The target was the flagellar basal-body rod protein FlgC from Gammaproteobacteria.

Target sequence: MSFDSIYRIAGSSMNAQTVRLNTVASNLANTDSAAANPADVYQARKPMFAAVYENNSLTRGVGLGGAHVQVLDVVTSGAEPKRRYEPGNPLADGEGYVYYPDINEIEEMTDMMSATRSFETGVEVLNRVKSMQQSLLRLGEV

Starting minibinder: SDEEEIIEELEDELDRLAEYLEKLEKKIEKHSKGFSKKSKKQIKRVLERLRKKIKEAIELFES

Computed backbone of the complex, before any changes:
């Protein structure tokens, strides 16, 4: 396996974390996006992941051995909206109810912290791969 | 070479990520009512860490 495979693994991992961060941002930004019709309520977004198994001496040496994830798609959660009685809200329905997304802020923040950590790991992998390449280039300068 | 091609792809991904983080920050400011003060502070701290790491990655390719 060449260094190009490891760069692709690290790059795809960092891209997957970017998708996670964007979905978290959208969900957090829409926590209070109310609607009068429950069918119109913002639906939380979730990335769909596939496990990708990569195991070789280079991926083990930089901590990428075993499974990592790739994003297949971003889907809506299908969670049922929360209902609140807010008759003074302009978006209230004829019975005075307003519908909100069922978003767990703590869960979203936890996912954001996880995605950030995984992104940082990707940067460290790139740093290690570059260091190994530079060392090999010095050996070739005989 | 294949390595140079992969490095260019990674630099493109870093640029995309920087754009995503800018969009995330704007979304948070635009929808500030949807966030508690603690959540805003945590998100800003995470964004700062990410910006720092993006800068480290860019400097890695410039050296």

All structures and outcomes described here were predicted by a model, and none was measured.

Round 1 mutated the binder from E to V at position 3 and L to I at position 17, both in helix 1. E3 had grazed target Q133, and L17 had packed against target T18 and F119. Predicted binding was essentially unchanged, so the starting design remained the running best. I17 kept the same partners and V3 made only glancing contacts, suggesting that neither added much buried surface.

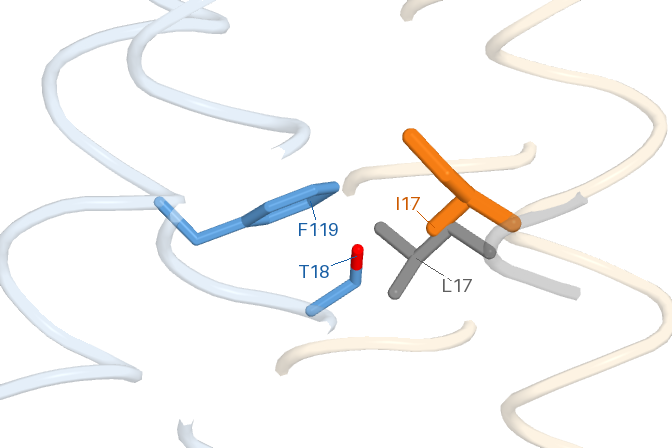
L to I at position 17 beside target T18 and F119, with the old side chain gray, the new one orange and target residues blue. Dashes in these pictures mark polar contacts in a single prediction; only those that persist from model to model count as bonds in the text.

Round 2 introduced I to V at position 6, which lay against target D4 and Y7, and Q to M at position 42, which met target M109 from helix 2. The variant scored above the starting design in the prediction and became the running best. V6 retained its neighbors, while M42 extended to target M112 and M113. A flexible, nonpolar side chain plausibly suited this methionine cluster, although neither mutation was tested alone.

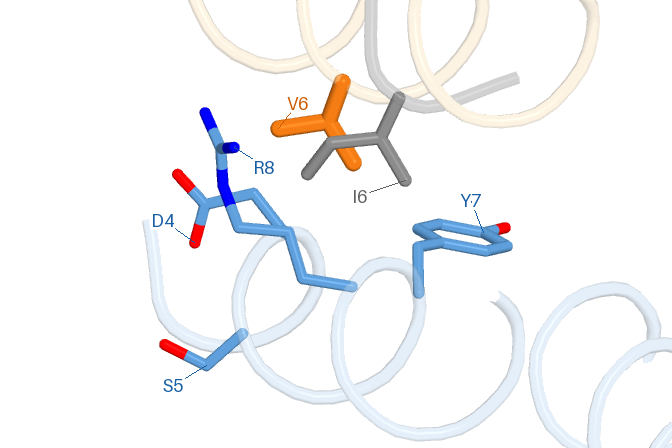
I to V at position 6, with target D4, S5, Y7 and R8.

Round 3 combined L to K at position 17 with A to L at position 57. L17 had rested on target M14, N15, T18 and F119, and A57 on target V123. Predicted binding was reduced, and the pair was dropped. K17 hydrogen-bonded to target N15 but lost T18, while L57 reached target L126 and N127 as binder L60 lost L126. Either a charge beside nonpolar residues or crowding near L60 could have been responsible.

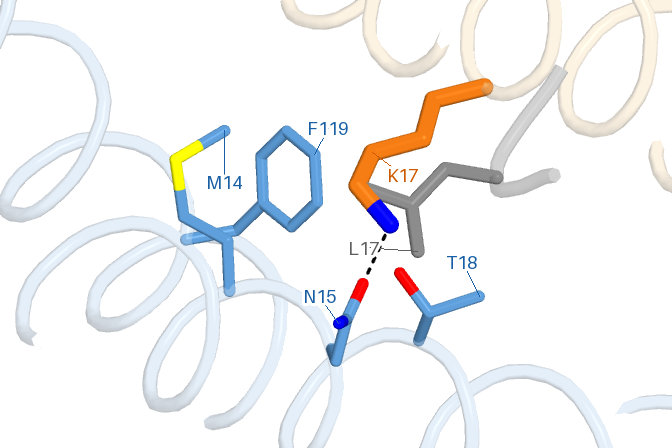
L to K at position 17, with target M14, N15, T18 and F119.

In round 4, the only mutation was L to M at position 17, in the same site between target M14, N15, T18 and F119. This design came out far ahead in the prediction and took over as the running best. M17 had the same partners, while binder S39 and V46 gained packing on target L28 and L21, respectively. The unbranched methionine may have fitted the site more closely and let the whole binder settle.

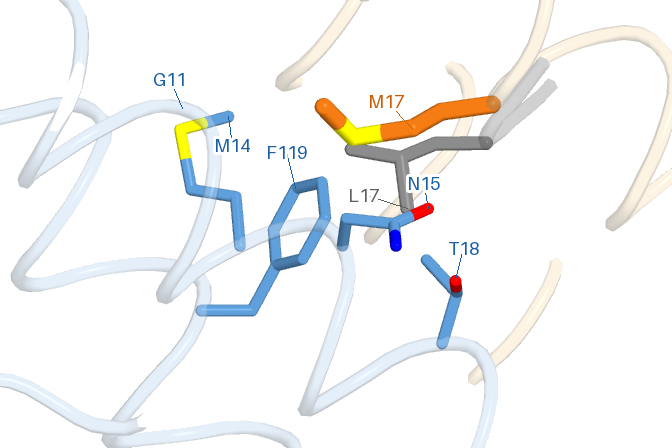
L to M at position 17, with target G11, M14, N15, T18 and F119.

Round 5 changed K to R at position 27, which had brushed target N22, and L to Q at position 50, which had packed on target L21 and F119. The pair was computed to be highly unfavorable and was discarded. The model could not place this binder reliably, so no new contacts could be assigned. A polar amide facing hydrophobic residues was a plausible cause, though R27 might have contributed.

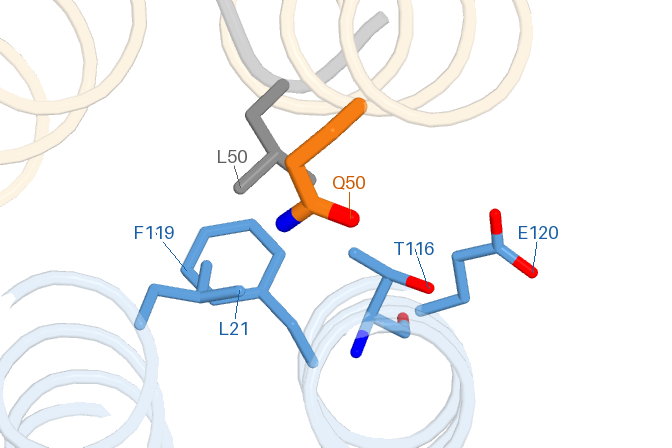
L to Q at position 50, with target L21, T116, F119 and E120.

Round 6 made M to L at position 17 and F to M at position 61. M17 had spanned target M14, N15, T18 and F119, and F61 had lain on target Y7 and K130. The variant scored far below the running best in the prediction. L17 held only T18, and M61 only Y7. Undoing the round 4 mutation probably explained much of the loss, leaving the effect of M61 uncertain.

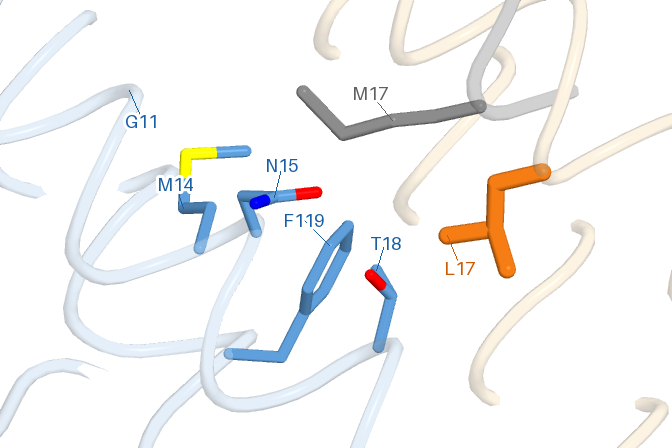
M to L at position 17, with target G11, M14, N15, T18 and F119.

Round 7 paired G to I at position 34, marginally in touch with target L28 and A29, with L to T at position 50, seated on target L21 and F119. Predicted binding fell sharply. I34 packed on A29, and T50 kept both partners while hydrogen-bonding to target T116, but binder L24 and V46 lost target L21. The smaller, polar threonine may have underfilled the site, or replacing glycine may have strained the end of helix 1.

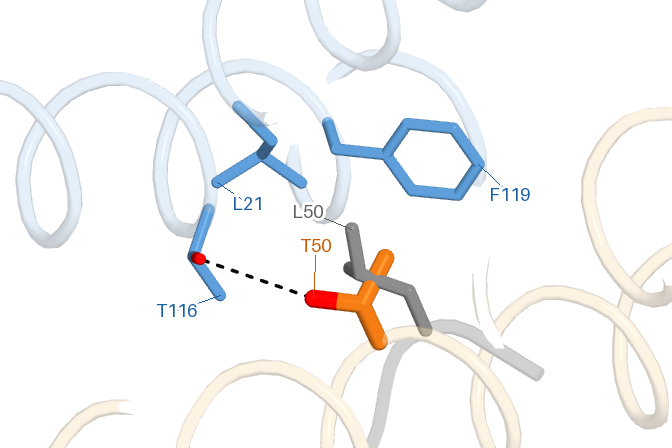
L to T at position 50, with target L21, T116 and F119.

Round 8 brought K to L at position 27, at the fringe of target N22, and L to E at position 50, against target L21 and F119. The design came out far behind in the prediction, and its placement on the target was uncertain. A carboxylate on this hydrophobic patch, near target E120, would be expected to be costly, although its effect was not separated from that of L27.

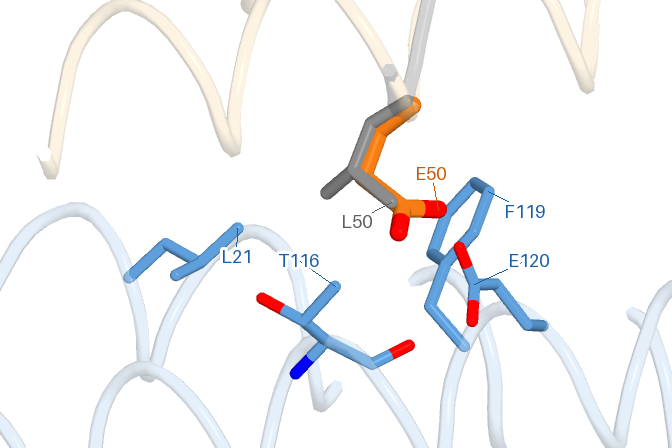
L to E at position 50, overlaid on the earlier design's pose, with target L21, T116, F119 and E120.

Round 9 tested E to Q at position 13, where the glutamate lay against target G11. Predicted binding was about the same, and the running best stood. Q13 only skimmed target G11 and S12, suggesting that the charge mattered little here.

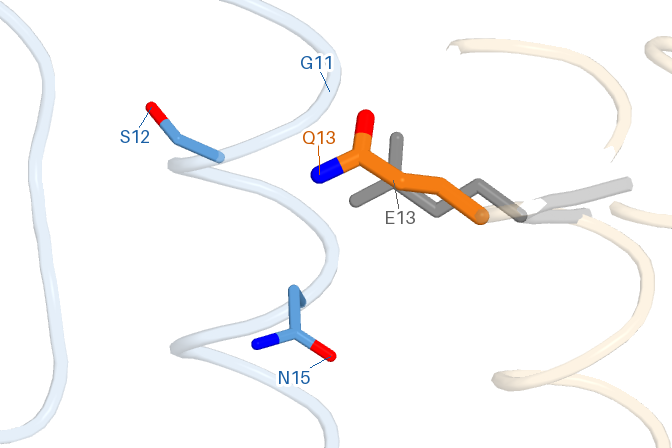
E to Q at position 13, with target G11, S12 and N15.

In round 10, the mutations were K to E at position 38, which had grazed target M109, and F to Y at position 61, which had contacted target Y7 and K130. They were computed to be strongly unfavorable. E38 had no persistent partner, whereas Y61 added packing and a backbone hydrogen bond at target L126. Elsewhere, binder E9 lost its salt bridge to target R8, and binder S36 its hydrogen bond to target E105. These losses may have outweighed the gain, but could not be traced to either mutation.

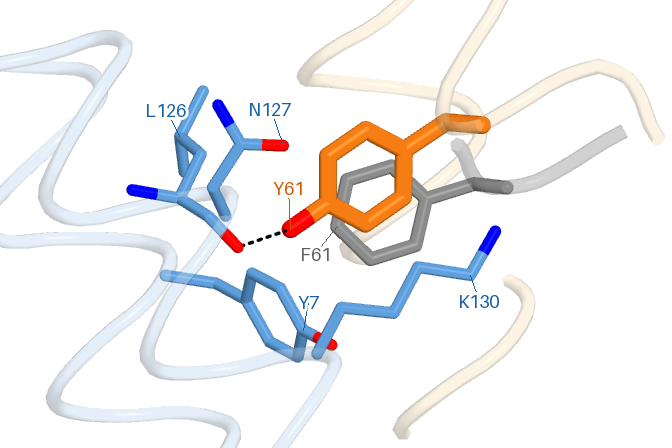
F to Y at position 61, with target Y7, L126, N127 and K130.

Round 11 exchanged L to I at position 24 and I to L at position 43. L24 had touched target L21, N22 and A25, and I43 had touched target A25 and M112. Predicted binding was improved, and both mutations were carried forward in a new running best. L43 kept its partners and I24 retained only N22, so the contacts did not explain the gain. The altered branching may have helped the binder's helices fit together.

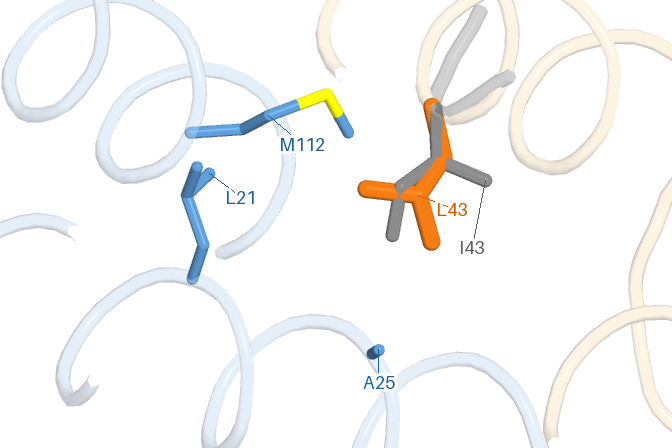
I to L at position 43, with target L21, A25 and M112.

Round 12 repeated E to Q at position 13, still next to target G11, on this new background. The prediction placed it level with the running best, and it was not adopted. Q13 stayed on G11, again implying that an acid and an amide served about equally.

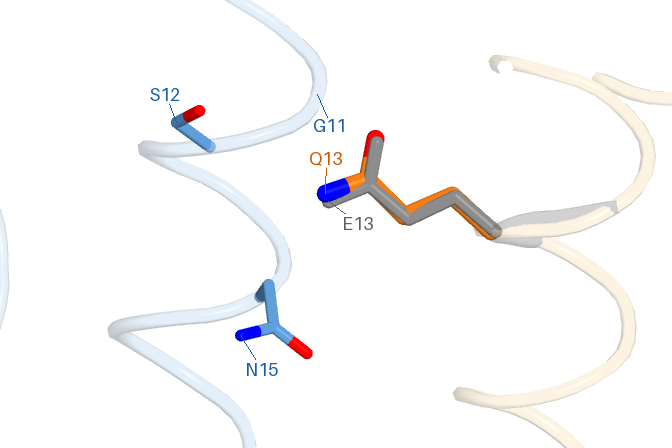
E to Q at position 13 in the round 11 design, with target G11, S12 and N15.

Round 13 introduced S to N at position 1, which had no lasting contact, and L to Y at position 14, which only just reached target M14. The variant scored below the running best in the prediction. N1 remained free and Y14 merely brushed target M14 and L126, while binder E3, V6 and L10 lost target Q133, R8 and L126, respectively. The bulky ring may have displaced the start of helix 1.

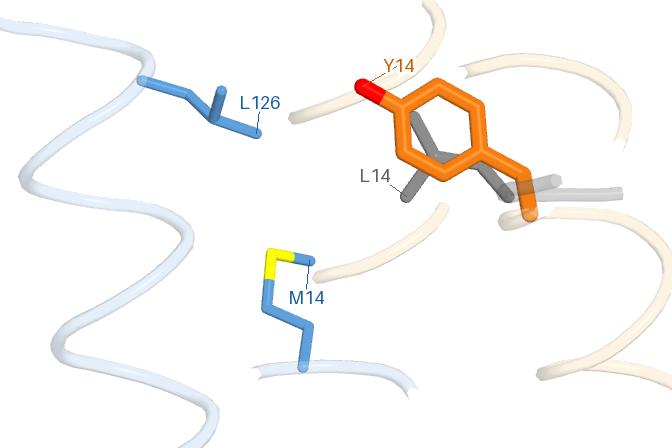
L to Y at position 14, with target M14 and L126.

Round 14 combined L to V at position 10, set against target Y7 and L126, with V to I at position 46, set against target L21 and M112. Predicted binding was greatly reduced. I46 added target T116, but both V10 and binder L60 lost target L126. Valine may have been too short at position 10, or isoleucine too large at position 46.

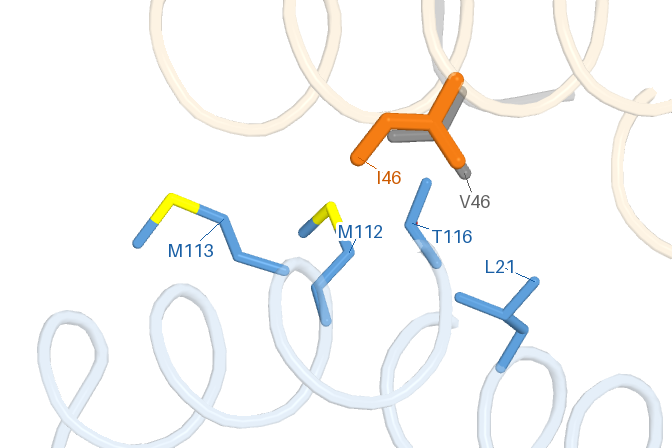
V to I at position 46, with target L21, M112, M113 and T116.

Round 15 made I to F at position 7 and L to N at position 60. I7 had skimmed target Y7, while L60 had packed on target L126 and N127, with a backbone hydrogen bond to target K130. This pair came out well behind in the prediction. F7 gained packing on target Y7, K130 and Q133, but N60 kept only the hydrogen bond. Losing the leucine's nonpolar surface was a likely cost, and F7 may also have disturbed binder E3 and V6, both of which lost contacts.

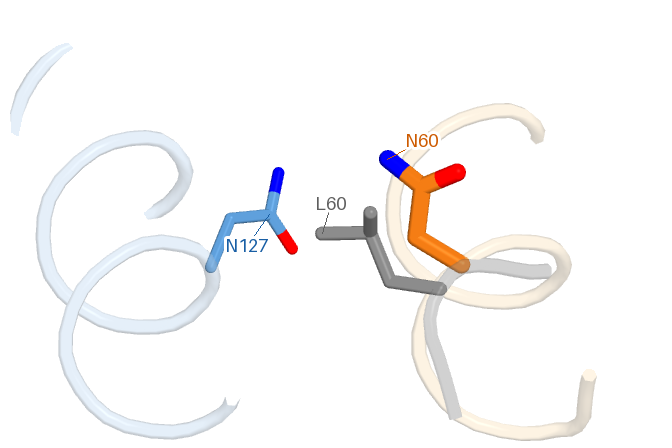
L to N at position 60 beside target N127, with the old binder overlaid on the new pose.

Round 16 changed only V to W at position 46, between target L21 and M112. The mutation was computed to be very unfavorable. W46 kept both partners and added packing and a hydrogen bond with target T116, yet binder E13, L21 and F35 lost target G11, T18 and A25, respectively. The indole probably shifted the binder, consistent with a site that had little spare room.

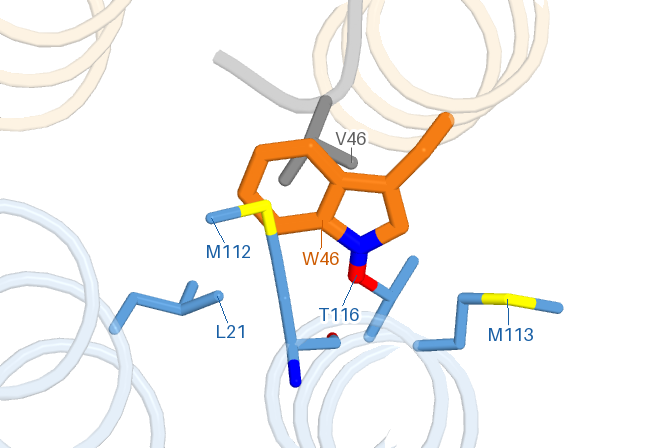
V to W at position 46, with target L21, M112, M113 and T116.

Round 17 paired V to N at position 6, packed on target D4, Y7 and R8, with E to S at position 56, lightly touching target N127. The prediction put the variant far below the running best. N6 hydrogen-bonded to D4 but gave up Y7 and R8, and S56 only grazed target V123. The polar bond probably did not replace the lost packing, and both new residues may have weakened their helices.

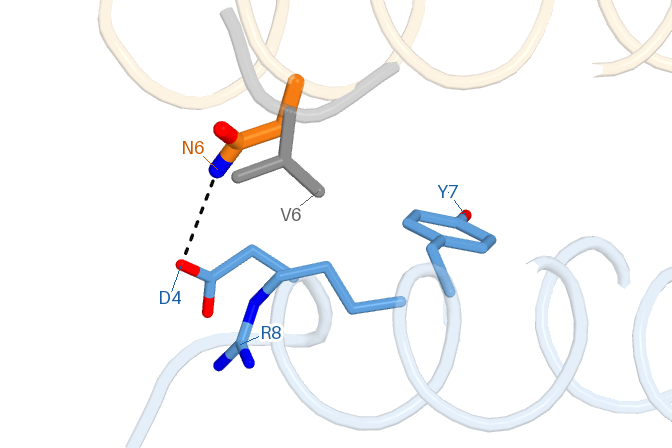
V to N at position 6, with target D4, Y7 and R8.

Round 18 introduced A to D at position 57, close to target V123 and L126, and L to F at position 60, which lay on target L126 and N127 and bonded to K130 through the backbone. Predicted binding dropped steeply, and no dependable binding arrangement emerged. A charge beside nonpolar residues or an oversized ring could each have disrupted this end of the interface.

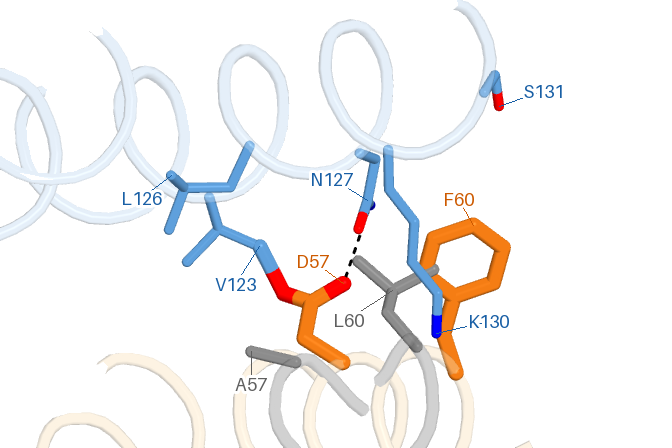
L to F at position 60 and A to D at position 57, with target V123, L126, N127, K130 and S131.

Round 19 tested L to N at position 50 alone, where the leucine now packed on target T116 and F119. The variant came out far behind in the prediction. N50 hydrogen-bonded to T116 but lost the packing, and binder Y20 lost its hydrogen bond to target N22. This isolated mutation supported the inference that position 50 needed nonpolar bulk, in line with the variants carrying Q, T or E there.

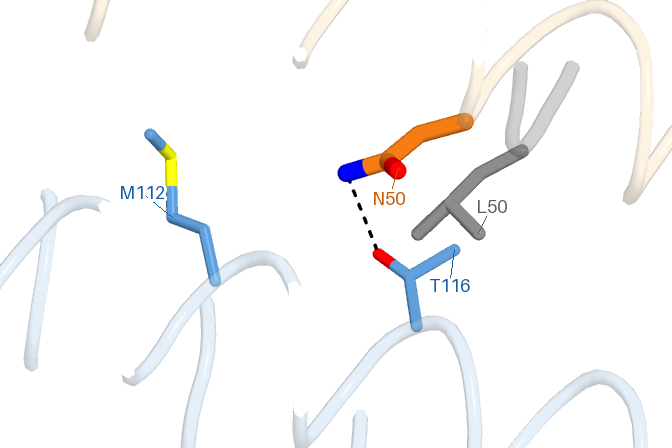
L to N at position 50, with target M112 and T116 and the old binder overlaid on the new pose.

The best design overall was that of round 11, carrying V6, M17, I24, M42 and L43. It scored far above the starting design in predicted binding, with a confidently modelled interface.

Final minibinder: SDEEEVIEELEDELDRMAEYLEKIEKKIEKHSKGFSKKSKKMLKRVLERLRKKIKEAIELFES

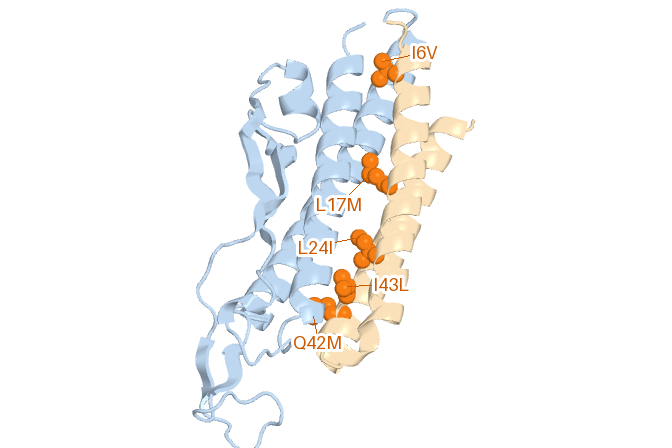
The final complex, with the target pale blue, the binder pale orange and side chains that differ from the start as orange spheres.

The predictions favored a binder that covered FlgC's helices with closely fitted nonpolar side chains. The clearest preferences were methionine at position 17, against target M14, N15, T18 and F119, leucine at position 50, against target T116 and F119, and a compact valine at position 46, between target L21 and M112. Binder M42 and L43 covered the target's methionine cluster and A25, though each was favored only as part of a pair. Binder V6, L10, L60 and F61 supplied nonpolar packing around target Y7 and L126, while binder Y20 and R49 made polar contacts with target N22 and E120. Position 13 accepted either glutamate or glutamine. The predictions disfavored tryptophan at position 46 and variants with polar or charged residues at positions 6, 50 or 60, even when a new hydrogen bond formed.